Engineer: The starting design is a nanobody against the transcriptional regulator ClgR. How does it sit?

Target sequence: MVLVRQEIGDVLRDFRLQKGRTLRQVASKASVALGYLSEVERGQKEASSEILASVAEALDTPISVIMHEVGDRIAVLEGLSTPSVPDSLPDDLVAEFDADMMVR

Starting nanobody: QVQLQESGGGLVQAGSSLRLACAATGSINSKGEVGWYRQAPGKQRGMVAIILSGGRKFYADSVKGRFTISRDNAKNTVYLQMNSLKPEDTATYYCHADGGTSEGEPEDDIDYWGQGTQVTVSS

Folding the sequences together gives this model.
């Protein structure tokens, strides 16, 4: 079973760590309780729309970018798309060279 | 609670290598994320490298390809191998651990900082 709150939490944590921020820094900037944000990141609570917006703003990341990444991960889990490594040719070694240079 | 002790800092010339160690009382593996931050005088403290309990690693762009974070569970220690050091790497390096918590728990016990170790890279 796909748990949307788990995927949302994982994406928020990944974006936070990619930006090099502690949980305390993001919670403070978003004006949310530190323990609440910890539980959101671990998929133990669902963030309200307002909390998601506040956290996205604290991460300097549009909420649409966050939700797109969530959607992509859920689509992979549902079998609707391949992981984010592009593969336009089944046996193409050249595509592996090009994939290292492409962005999604 | 968890206490973190950094070691391995020093004064070196540009191009040199250093290995920092962060030894913990208690298990670092139970904290979820452990890593290194640095602060130069007049600057804000910034992330250098993070290792998650599952082994995933994150690096600041300025250190990718030069620094490697690793974990030795037997020694309860996280290491930062710093190669090709530059004067811009001069800073106090701090170990940080965050194991997560629940709403309503004391916030003072959510994350921990070491005392810092000085790294100075002369040109």
């Amino acid at each position: 079973m796909v748990l949307v709150r788990q995927e949302i939490g994982d994406v928020l944590r990944d974006f936070r760590l990619q930006k090099g921020r502690t949980l305390r820094q993001v919670a403070s900037k978003a004006s949310v309780a530190l323990g609440y944000l910890s539980e959101v990141e671990r998929g133990q609570k669902e963030a309200s729309s307002e909390i998601l917006a506040s956290v996205a703003e604290a991460l300097d990341t549009p909420i649409s970018v966050i939700m797109h990444e969530v959607g992509d991960r859920i689509a992979v889990l549902e079998g609707l798309s391949t992981p984010s490594v592009p593969d336009s040719l089944p046996d193409d070694l050249v595509a592996e060279f090009d994939a290292d240079m492409m962005v999604r | 609670q968890v206490q973190l002790q950094e070691s391995g800092g020093g004064l070196v010339q540009a191009g040199s290598s250093l290995r920092l160690a962060c030894a913990a009382t208690g298990s670092i593996n139970s904290k979820g994320e452990v890593g290194w931050y640095r602060q130069a005088p007049g600057k804000q403290r910034g992330m250098v490298a993070i290792i998650l309990s599952g082994g995933r690693k994150f690096y600041a762009d300025s250190v990718k390809g030069r620094f490697t974070i690793s974990r030795d569970n037997a020694k309860n220690t996280v290491y930062l191998q710093m190669n090709s050091l530059k004067p811009e790497d001069t800073a106090t390096y701090y170990c940080h651990a965050d194991g997560g918590t629940s709403e309503g728990e004391p916030e003072d016990d959510i994350d921990y900082w070491g005392q810092g170790t000085q790294v100075t890279v002369s040109s």

Analyst: The structures and binding effects here are all computed, not measured, and numbering runs sequentially along each chain. The binder's Glu33, in CDR1, pairs with target Arg13 and Arg16. CDR2 covers the target helix carrying Asp14, Leu17 and Gln18, while framework residues rest on its Gly20 and Thr22 loop. CDR3 reaches target Arg24 and the stretch from Leu34 to Lys45.

Engineer: Take binder glycine 32 to aspartate and glutamate 107 to aspartate. Gly32 grazes target Arg13; Glu107, in CDR3, hydrogen-bonds to target Arg24 and Leu34. Is the interaction likely to be reinforced?

Analyst: Yes, likely reinforced, and this becomes the working design. Asp32 forms a salt bridge with target Arg42, and Asp107 with Arg24. Either pairing could explain the gain.

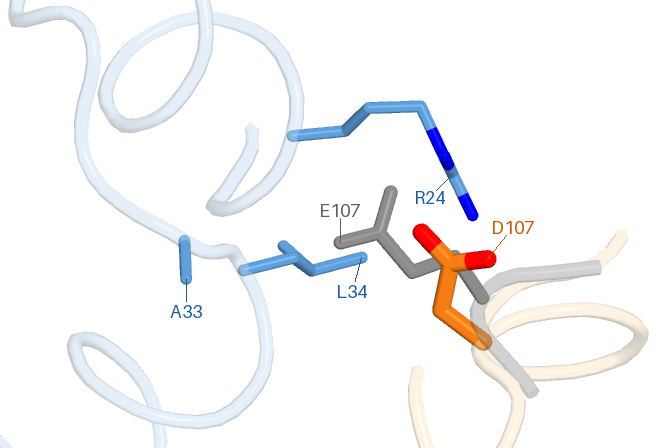
Glutamate 107 to aspartate near target Arg24 and Leu34, with the old side chain gray, the new orange and target residues blue. The close-ups each come from a single predicted structure, whose polar contacts are dashed; only those that persist from model to model count as bonds in the text.

Engineer: Next, phenylalanine 58 to leucine and serine 102 to aspartate. Phe58, in CDR2, lies against target Asp14, Leu17 and Gln18; Ser102, in CDR3, brushes Gly35 and Glu39. Would swapping improve our hit?

Analyst: No, a large predicted setback, with no reliable placement. Leucine may cover the helix poorly, and aspartate may repel target Glu39.

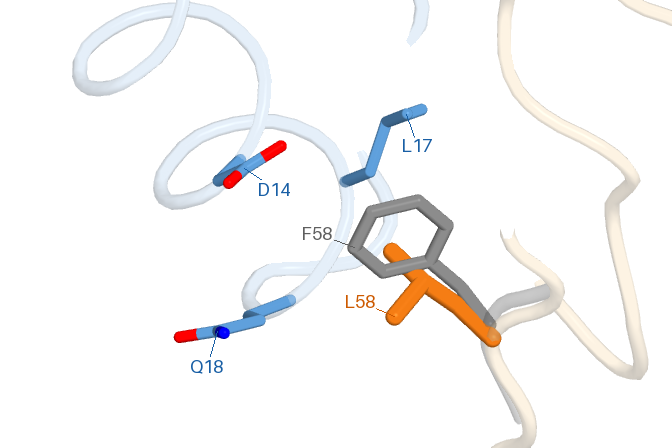
Phenylalanine 58 to leucine, overlaid on the earlier pose, by target Asp14, Leu17 and Gln18.

Engineer: Pair phenylalanine 58 to leucine with histidine 96 to asparagine instead. His96, in CDR3, rests on target Thr22. Does this retain, exceed or fall short of the working design's binding?

Analyst: It is predicted to fall far short, again without a dependable pose. The shared loss of Phe58's ring is suspect, though never isolated.

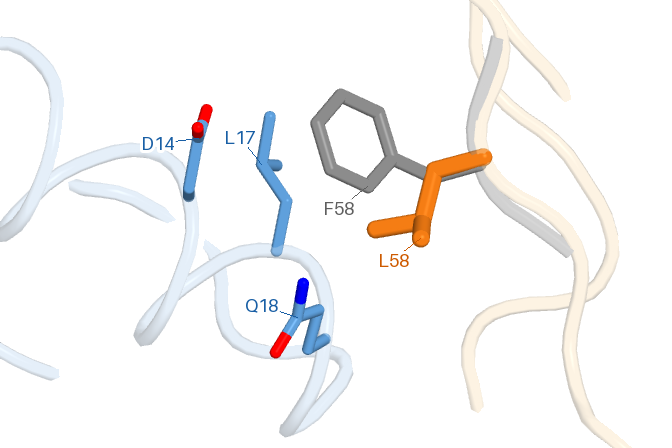
Phenylalanine 58 to leucine in this variant, overlaid on the earlier pose, by target Leu17 and Gln18.

Engineer: Consider aspartate 32 to glutamine, arginine 56 to glutamine and tyrosine 59 to arginine. Asp32 pairs with target Arg42; in CDR2, Arg56 pairs with Asp14 and Tyr59 has no steady partner. Weaker or stronger?

Analyst: Weaker, as modelled. Both glutamines make only glancing contact, Arg59 finds no partner, and binder Glu33 loses target Arg13. Lost charge pairing is the likely cost.

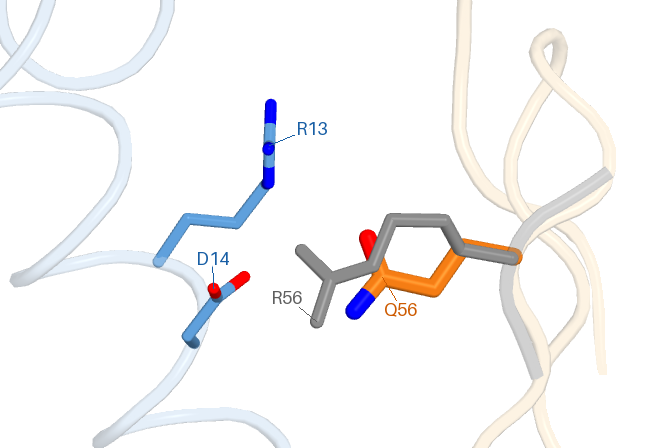
Arginine 56 to glutamine near target Arg13 and Asp14.

Engineer: Now lysine 57 to tyrosine and glycine 100 to serine. Lys57, in CDR2, has no lasting contact; Gly100, in CDR3, skims target Ser38 and Arg42. Is the interaction likely to be reinforced?

Analyst: No, likely badly undermined. Tyr57 stays unengaged. Ser100 hydrogen-bonds to target Arg42, but the pose shifts and binder Asp107 loses its salt bridge to Arg24, perhaps outweighing the new bond.

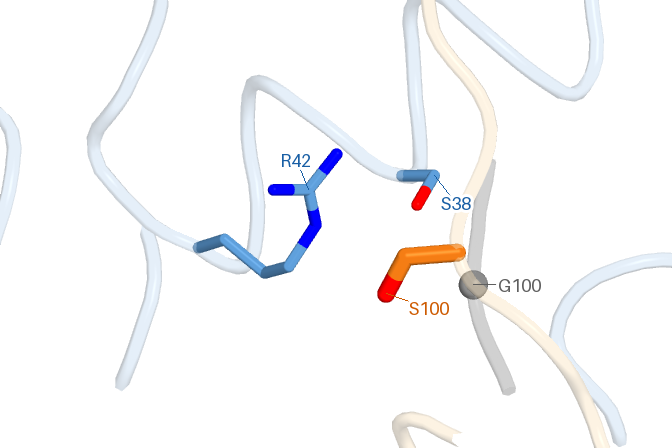
Glycine 100 to serine near target Ser38 and Arg42.

Engineer: What about leucine 52 to threonine and phenylalanine 58 to tyrosine? Both CDR2 residues lean on target Leu17, and Phe58 also on Asp14 and Gln18. Would swapping improve our hit?

Analyst: Yes, a predicted improvement, and both mutations carry forward. Tyr58 keeps the ring's packing and adds a hydrogen bond to target Asp14, plausibly helping. Thr52 makes only light contact, and binder Asp98 settles against target Leu23.

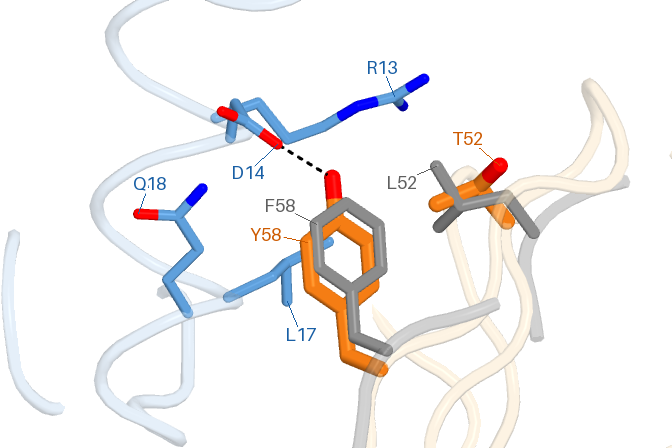
Phenylalanine 58 to tyrosine and leucine 52 to threonine near target Asp14, Leu17 and Gln18.

Engineer: In CDR3, take aspartate 98 to isoleucine and glutamate 103 to lysine. Asp98 hydrogen-bonds to target Leu23's backbone; Glu103 contacts Tyr36 and Glu39 and pairs with Lys45. Is binding retained, exceeded or reduced?

Analyst: Greatly reduced, by prediction. Ile98 meets target Leu23 without the hydrogen bond, and Lys103 disengages, possibly repelled by Lys45.

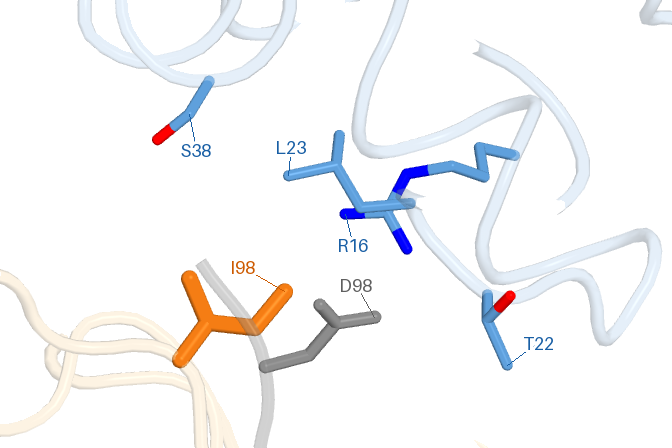
Aspartate 98 to isoleucine near target Thr22 and Leu23.

Engineer: Then tyrosine 58 to serine, aspartate 98 to phenylalanine and serine 102 to arginine. These currently hydrogen-bond to target Asp14, Leu23 and Glu39 respectively. Weaker or stronger?

Analyst: Much weaker, as computed. Phe98 spreads over target Leu23, Leu34 and Ser38, but Ser58 scarcely reaches its helix, and Arg102 meets Glu39 without a salt bridge. Binder Asp32 also loses its Arg42 bridge. The added packing apparently cannot compensate.

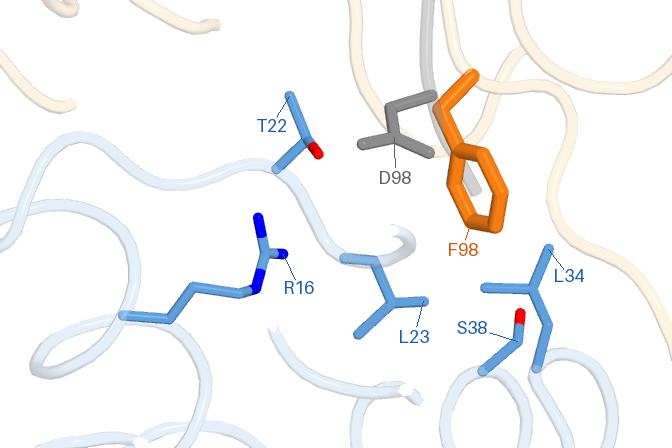
Aspartate 98 to phenylalanine near target Leu23, Leu34 and Ser38.

Engineer: Take threonine 101 to aspartate and isoleucine 110 to methionine, both in CDR3. Thr101 makes backbone hydrogen bonds with target Ser38 and Arg42; Ile110 sits against Leu34. Is the interaction likely to be reinforced?

Analyst: No, likely severely undermined. Asp101 loses contact, Met110 only grazes target Leu34, and binder Asp107 slips off it too. The loop probably sits less snugly.

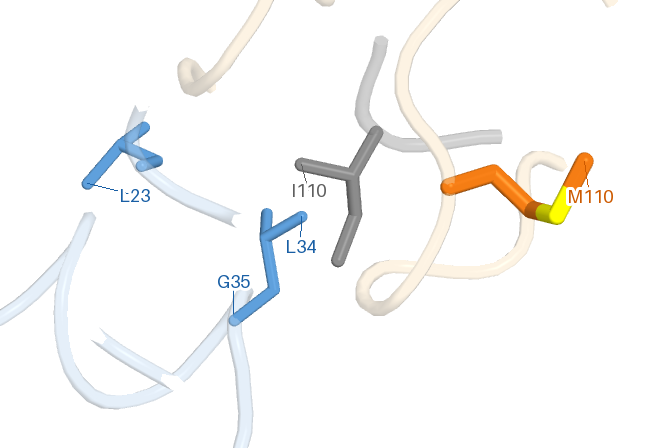
Isoleucine 110 to methionine near target Leu23 and Leu34.

Engineer: Consider tyrosine 58 to glutamine, threonine 101 to alanine and serine 102 to arginine. The originals engage target Asp14, the Ser38 and Arg42 pair, and Glu39 respectively. Would swapping improve our hit?

Analyst: No, a major predicted setback. No trustworthy pose emerges, so blame is uncertain, though position 58 again lacks its ring.

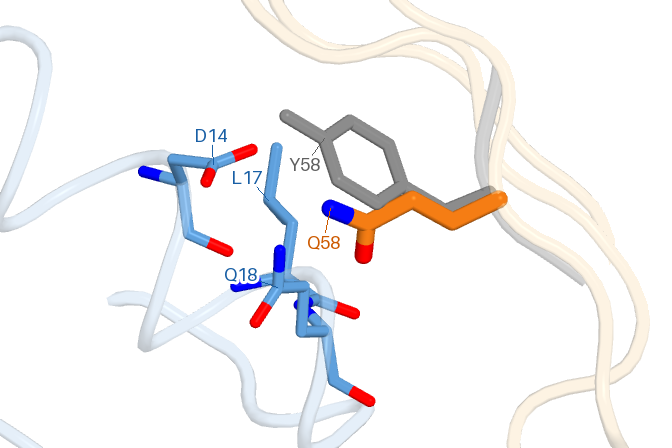
Tyrosine 58 to glutamine, overlaid on the earlier pose, by target Asp14, Leu17 and Gln18.

Engineer: Now tyrosine 58 to histidine, glycine 100 to arginine and glutamate 103 to phenylalanine. Tyr58 bonds to target Asp14, Gly100 skims Arg42, and Glu103 pairs with Lys45. Does this match, exceed or fall short of the working design?

Analyst: Its predicted binding falls far short, and its placement is unresolved. Arg100 may repel target Arg42, Phe103 cannot pair with Lys45, and histidine offers a smaller ring.

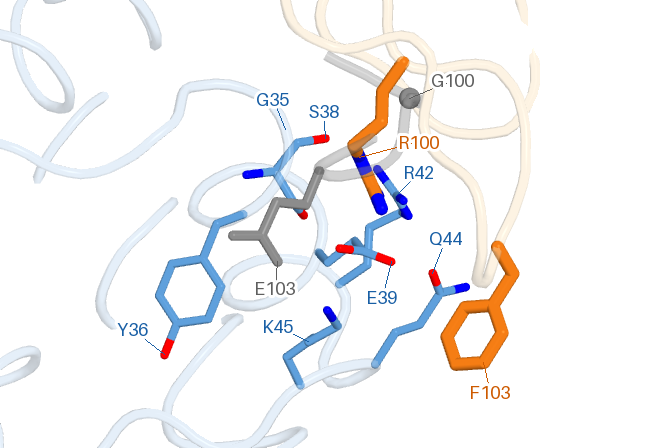
Glycine 100 to arginine and glutamate 103 to phenylalanine, overlaid on the earlier pose, by target Glu39, Arg42 and Lys45.

Engineer: Next, aspartate 32 to asparagine, threonine 52 to isoleucine and serine 102 to threonine. Asp32 now bridges target Arg13 and Arg42, Thr52 brushes Arg13 and Leu17, and Ser102 hydrogen-bonds to Glu39. Weaker or stronger?

Analyst: Weaker, in the prediction. Asn32 manages only a hydrogen bond to target Arg13, Ile52 leans on that arginine, and Thr102 touches Glu39 without bonding. The missing negative charge probably matters.

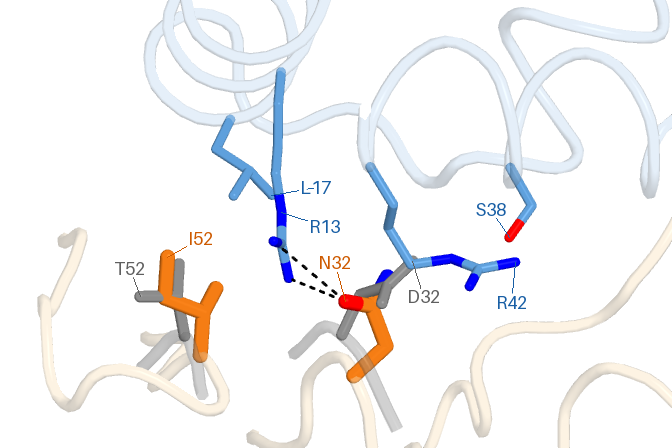
Aspartate 32 to asparagine and threonine 52 to isoleucine near target Arg13, Leu17 and Arg42.

Engineer: And aspartate 32 to threonine with arginine 56 to valine? Asp32 pairs with those same target arginines; Arg56 pairs with Asp14 but lies near Arg73. Is the interaction likely to be reinforced?

Analyst: No, likely undermined. Thr32 hardly reaches target Arg13 and Val56 has no stable contact, again suggesting that lost salt bridges hurt.

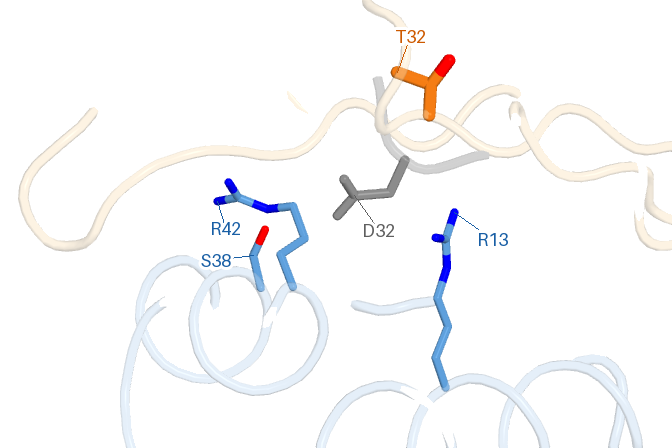
Aspartate 32 to threonine near target Arg13 and Arg42.

Engineer: Take aspartate 98 to leucine, glycine 100 to proline and threonine 101 to proline. Asp98 bonds to target Leu23, while Gly100 skims Ser38 and Arg42 and Thr101 bonds to them. Would swapping improve our hit?

Analyst: Yes, a predicted improvement, giving a new working design. Leu98 nestles against target Leu23 and Pro100 against Arg42, while Pro101 touches lightly. Binder Asp108 gains a backbone hydrogen bond to Arg24, though His96 and Asp107 lose packing. The prolines may stiffen CDR3 in a useful shape, but no mutation can be credited alone.

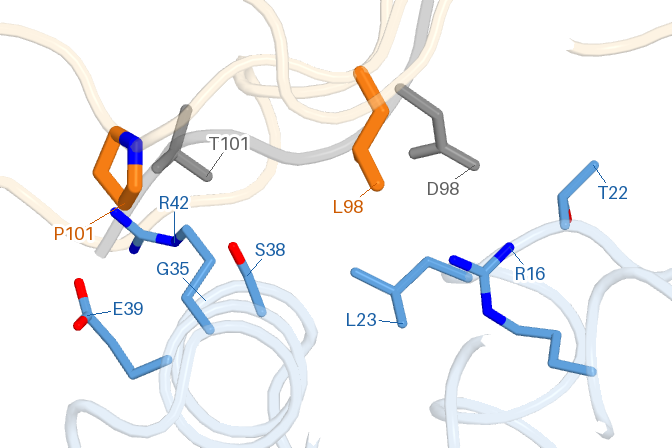
Threonine 101 to proline and aspartate 98 to leucine near target Leu23, Ser38 and Glu39.

Engineer: Then threonine 52 to methionine and leucine 98 to tryptophan. Thr52 brushes target Arg13 and Leu17; Leu98 rests on Leu23. Is binding retained, exceeded or reduced?

Analyst: Sharply reduced, as modelled, with no credible pose. Both replacements are larger, so crowding is possible.

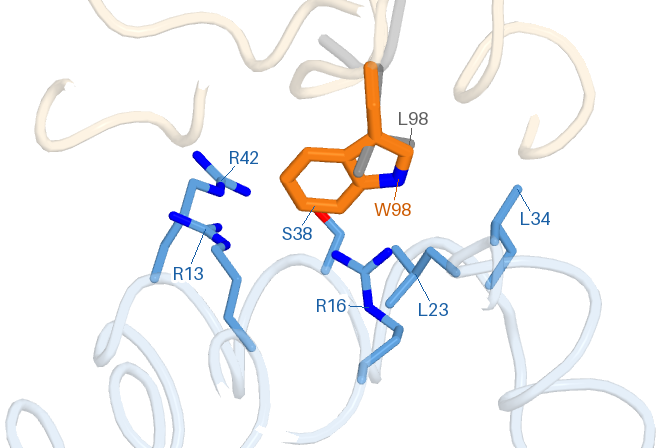
Leucine 98 to tryptophan, overlaid on the earlier pose, by target Leu23, Leu34 and Ser38.

Engineer: Consider arginine 56 to glutamine and aspartate 107 to asparagine. Arg56 now just sits near the like-charged target Arg73; Asp107 grazes Leu34 and Gly35. Weaker or stronger?

Analyst: Neither, by prediction, so the working design stays. Gln56 brushes target Asp14 and Asn107 lies against Gly35. Neither original residue still forms a salt bridge, which may explain the tolerance.

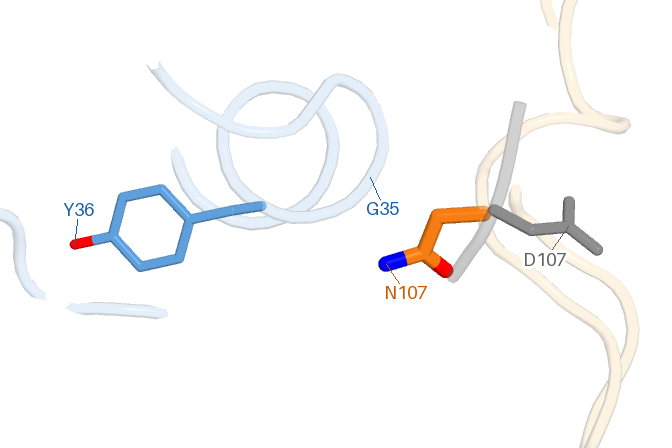
Aspartate 107 to asparagine near target Gly35 and Tyr36.

Engineer: Now isoleucine 50 to tryptophan, arginine 56 to glutamine and proline 101 to valine. Ile50, in CDR2, contacts target Leu17, Arg56 neighbors Arg73, and Pro101 skims Ser38 and Glu39. Is the interaction likely to be reinforced?

Analyst: No, likely undermined. Trp50 keeps target Leu17, Gln56 is unengaged, and Val101 meets Gly35 and Glu39. The pose shifts, perhaps from added bulk: binder Asp32 loses Arg42, and Glu33 trades Arg16 for Arg13.

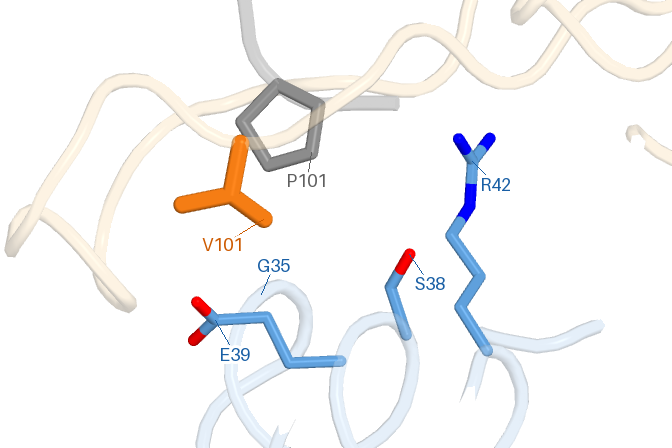
Proline 101 to valine near target Gly35 and Glu39.

Engineer: What about leucine 98 to phenylalanine with aspartate 107 to asparagine? Leu98 sits on target Leu23; Asp107 grazes Leu34 and Gly35. Would swapping improve our hit?

Analyst: No, a large predicted setback. Phe98 also reaches target Leu34 and Ser38, but the pose shifts, Asn107 disengages and binder Asp108 loses Arg24. Since Asn107 is tolerated alongside Gln56, the bulky ring is the likelier cause.

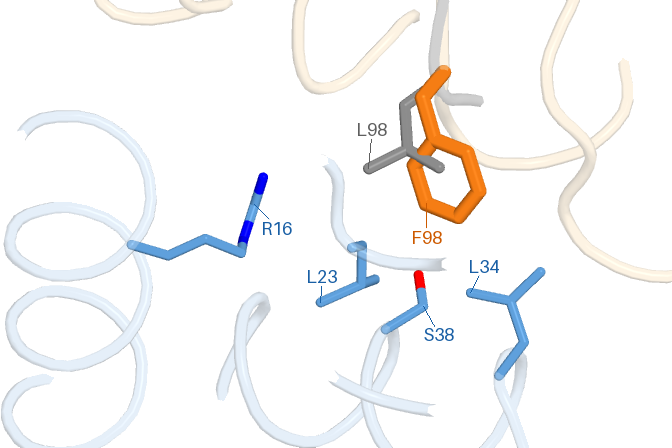
Leucine 98 to phenylalanine near target Leu23, Leu34 and Ser38.

Engineer: Which design comes out best, and what does this target want?

Analyst: The one carrying Asp32, Thr52, Tyr58, Leu98, Pro100, Pro101 and Asp107. It is predicted to bind far better than the start, with a confidently modelled interface.

Its sequence: QVQLQESGGGLVQAGSSLRLACAATGSINSKDEVGWYRQAPGKQRGMVAIITSGGRKYYADSVKGRFTISRDNAKNTVYLQMNSLKPEDTATYYCHALGPPSEGEPDDDIDYWGQGTQVTVSS

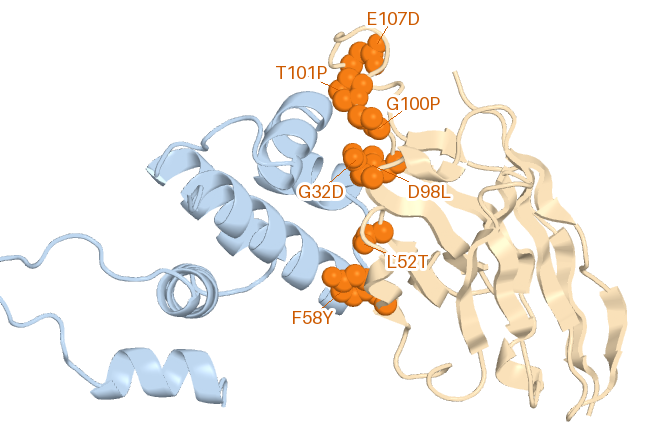
The whole final complex, with the target pale blue, the binder pale orange and side chains that differ from the start as orange spheres.

Analyst: The predictions favor acidic binder residues facing the target's arginines: Asp32 at Arg42, Glu33 at Arg16 and Asp111 at Arg24. They favor a six-membered aromatic ring at 58, preferably tyrosine, covering target Leu17 and Gln18 while bonding to Asp14. Medium-sized hydrophobic side chains suit the target's leucines: Ile50 on Leu17, Leu98 on Leu23 and Ile110 on Leu34. Prolines at 100 and 101 work together with Leu98, and framework Tyr37, Met47 and Trp113 cover the target's Gly20 and Thr22 loop.

Although these lessons come from combined mutations, the predictions argue against neutralizing position 32, shrinking 58, putting aromatics at 98, replacing Glu103 or adding charge at 100 to 102. Extra contacts appear to help little when they displace the rest of the interface.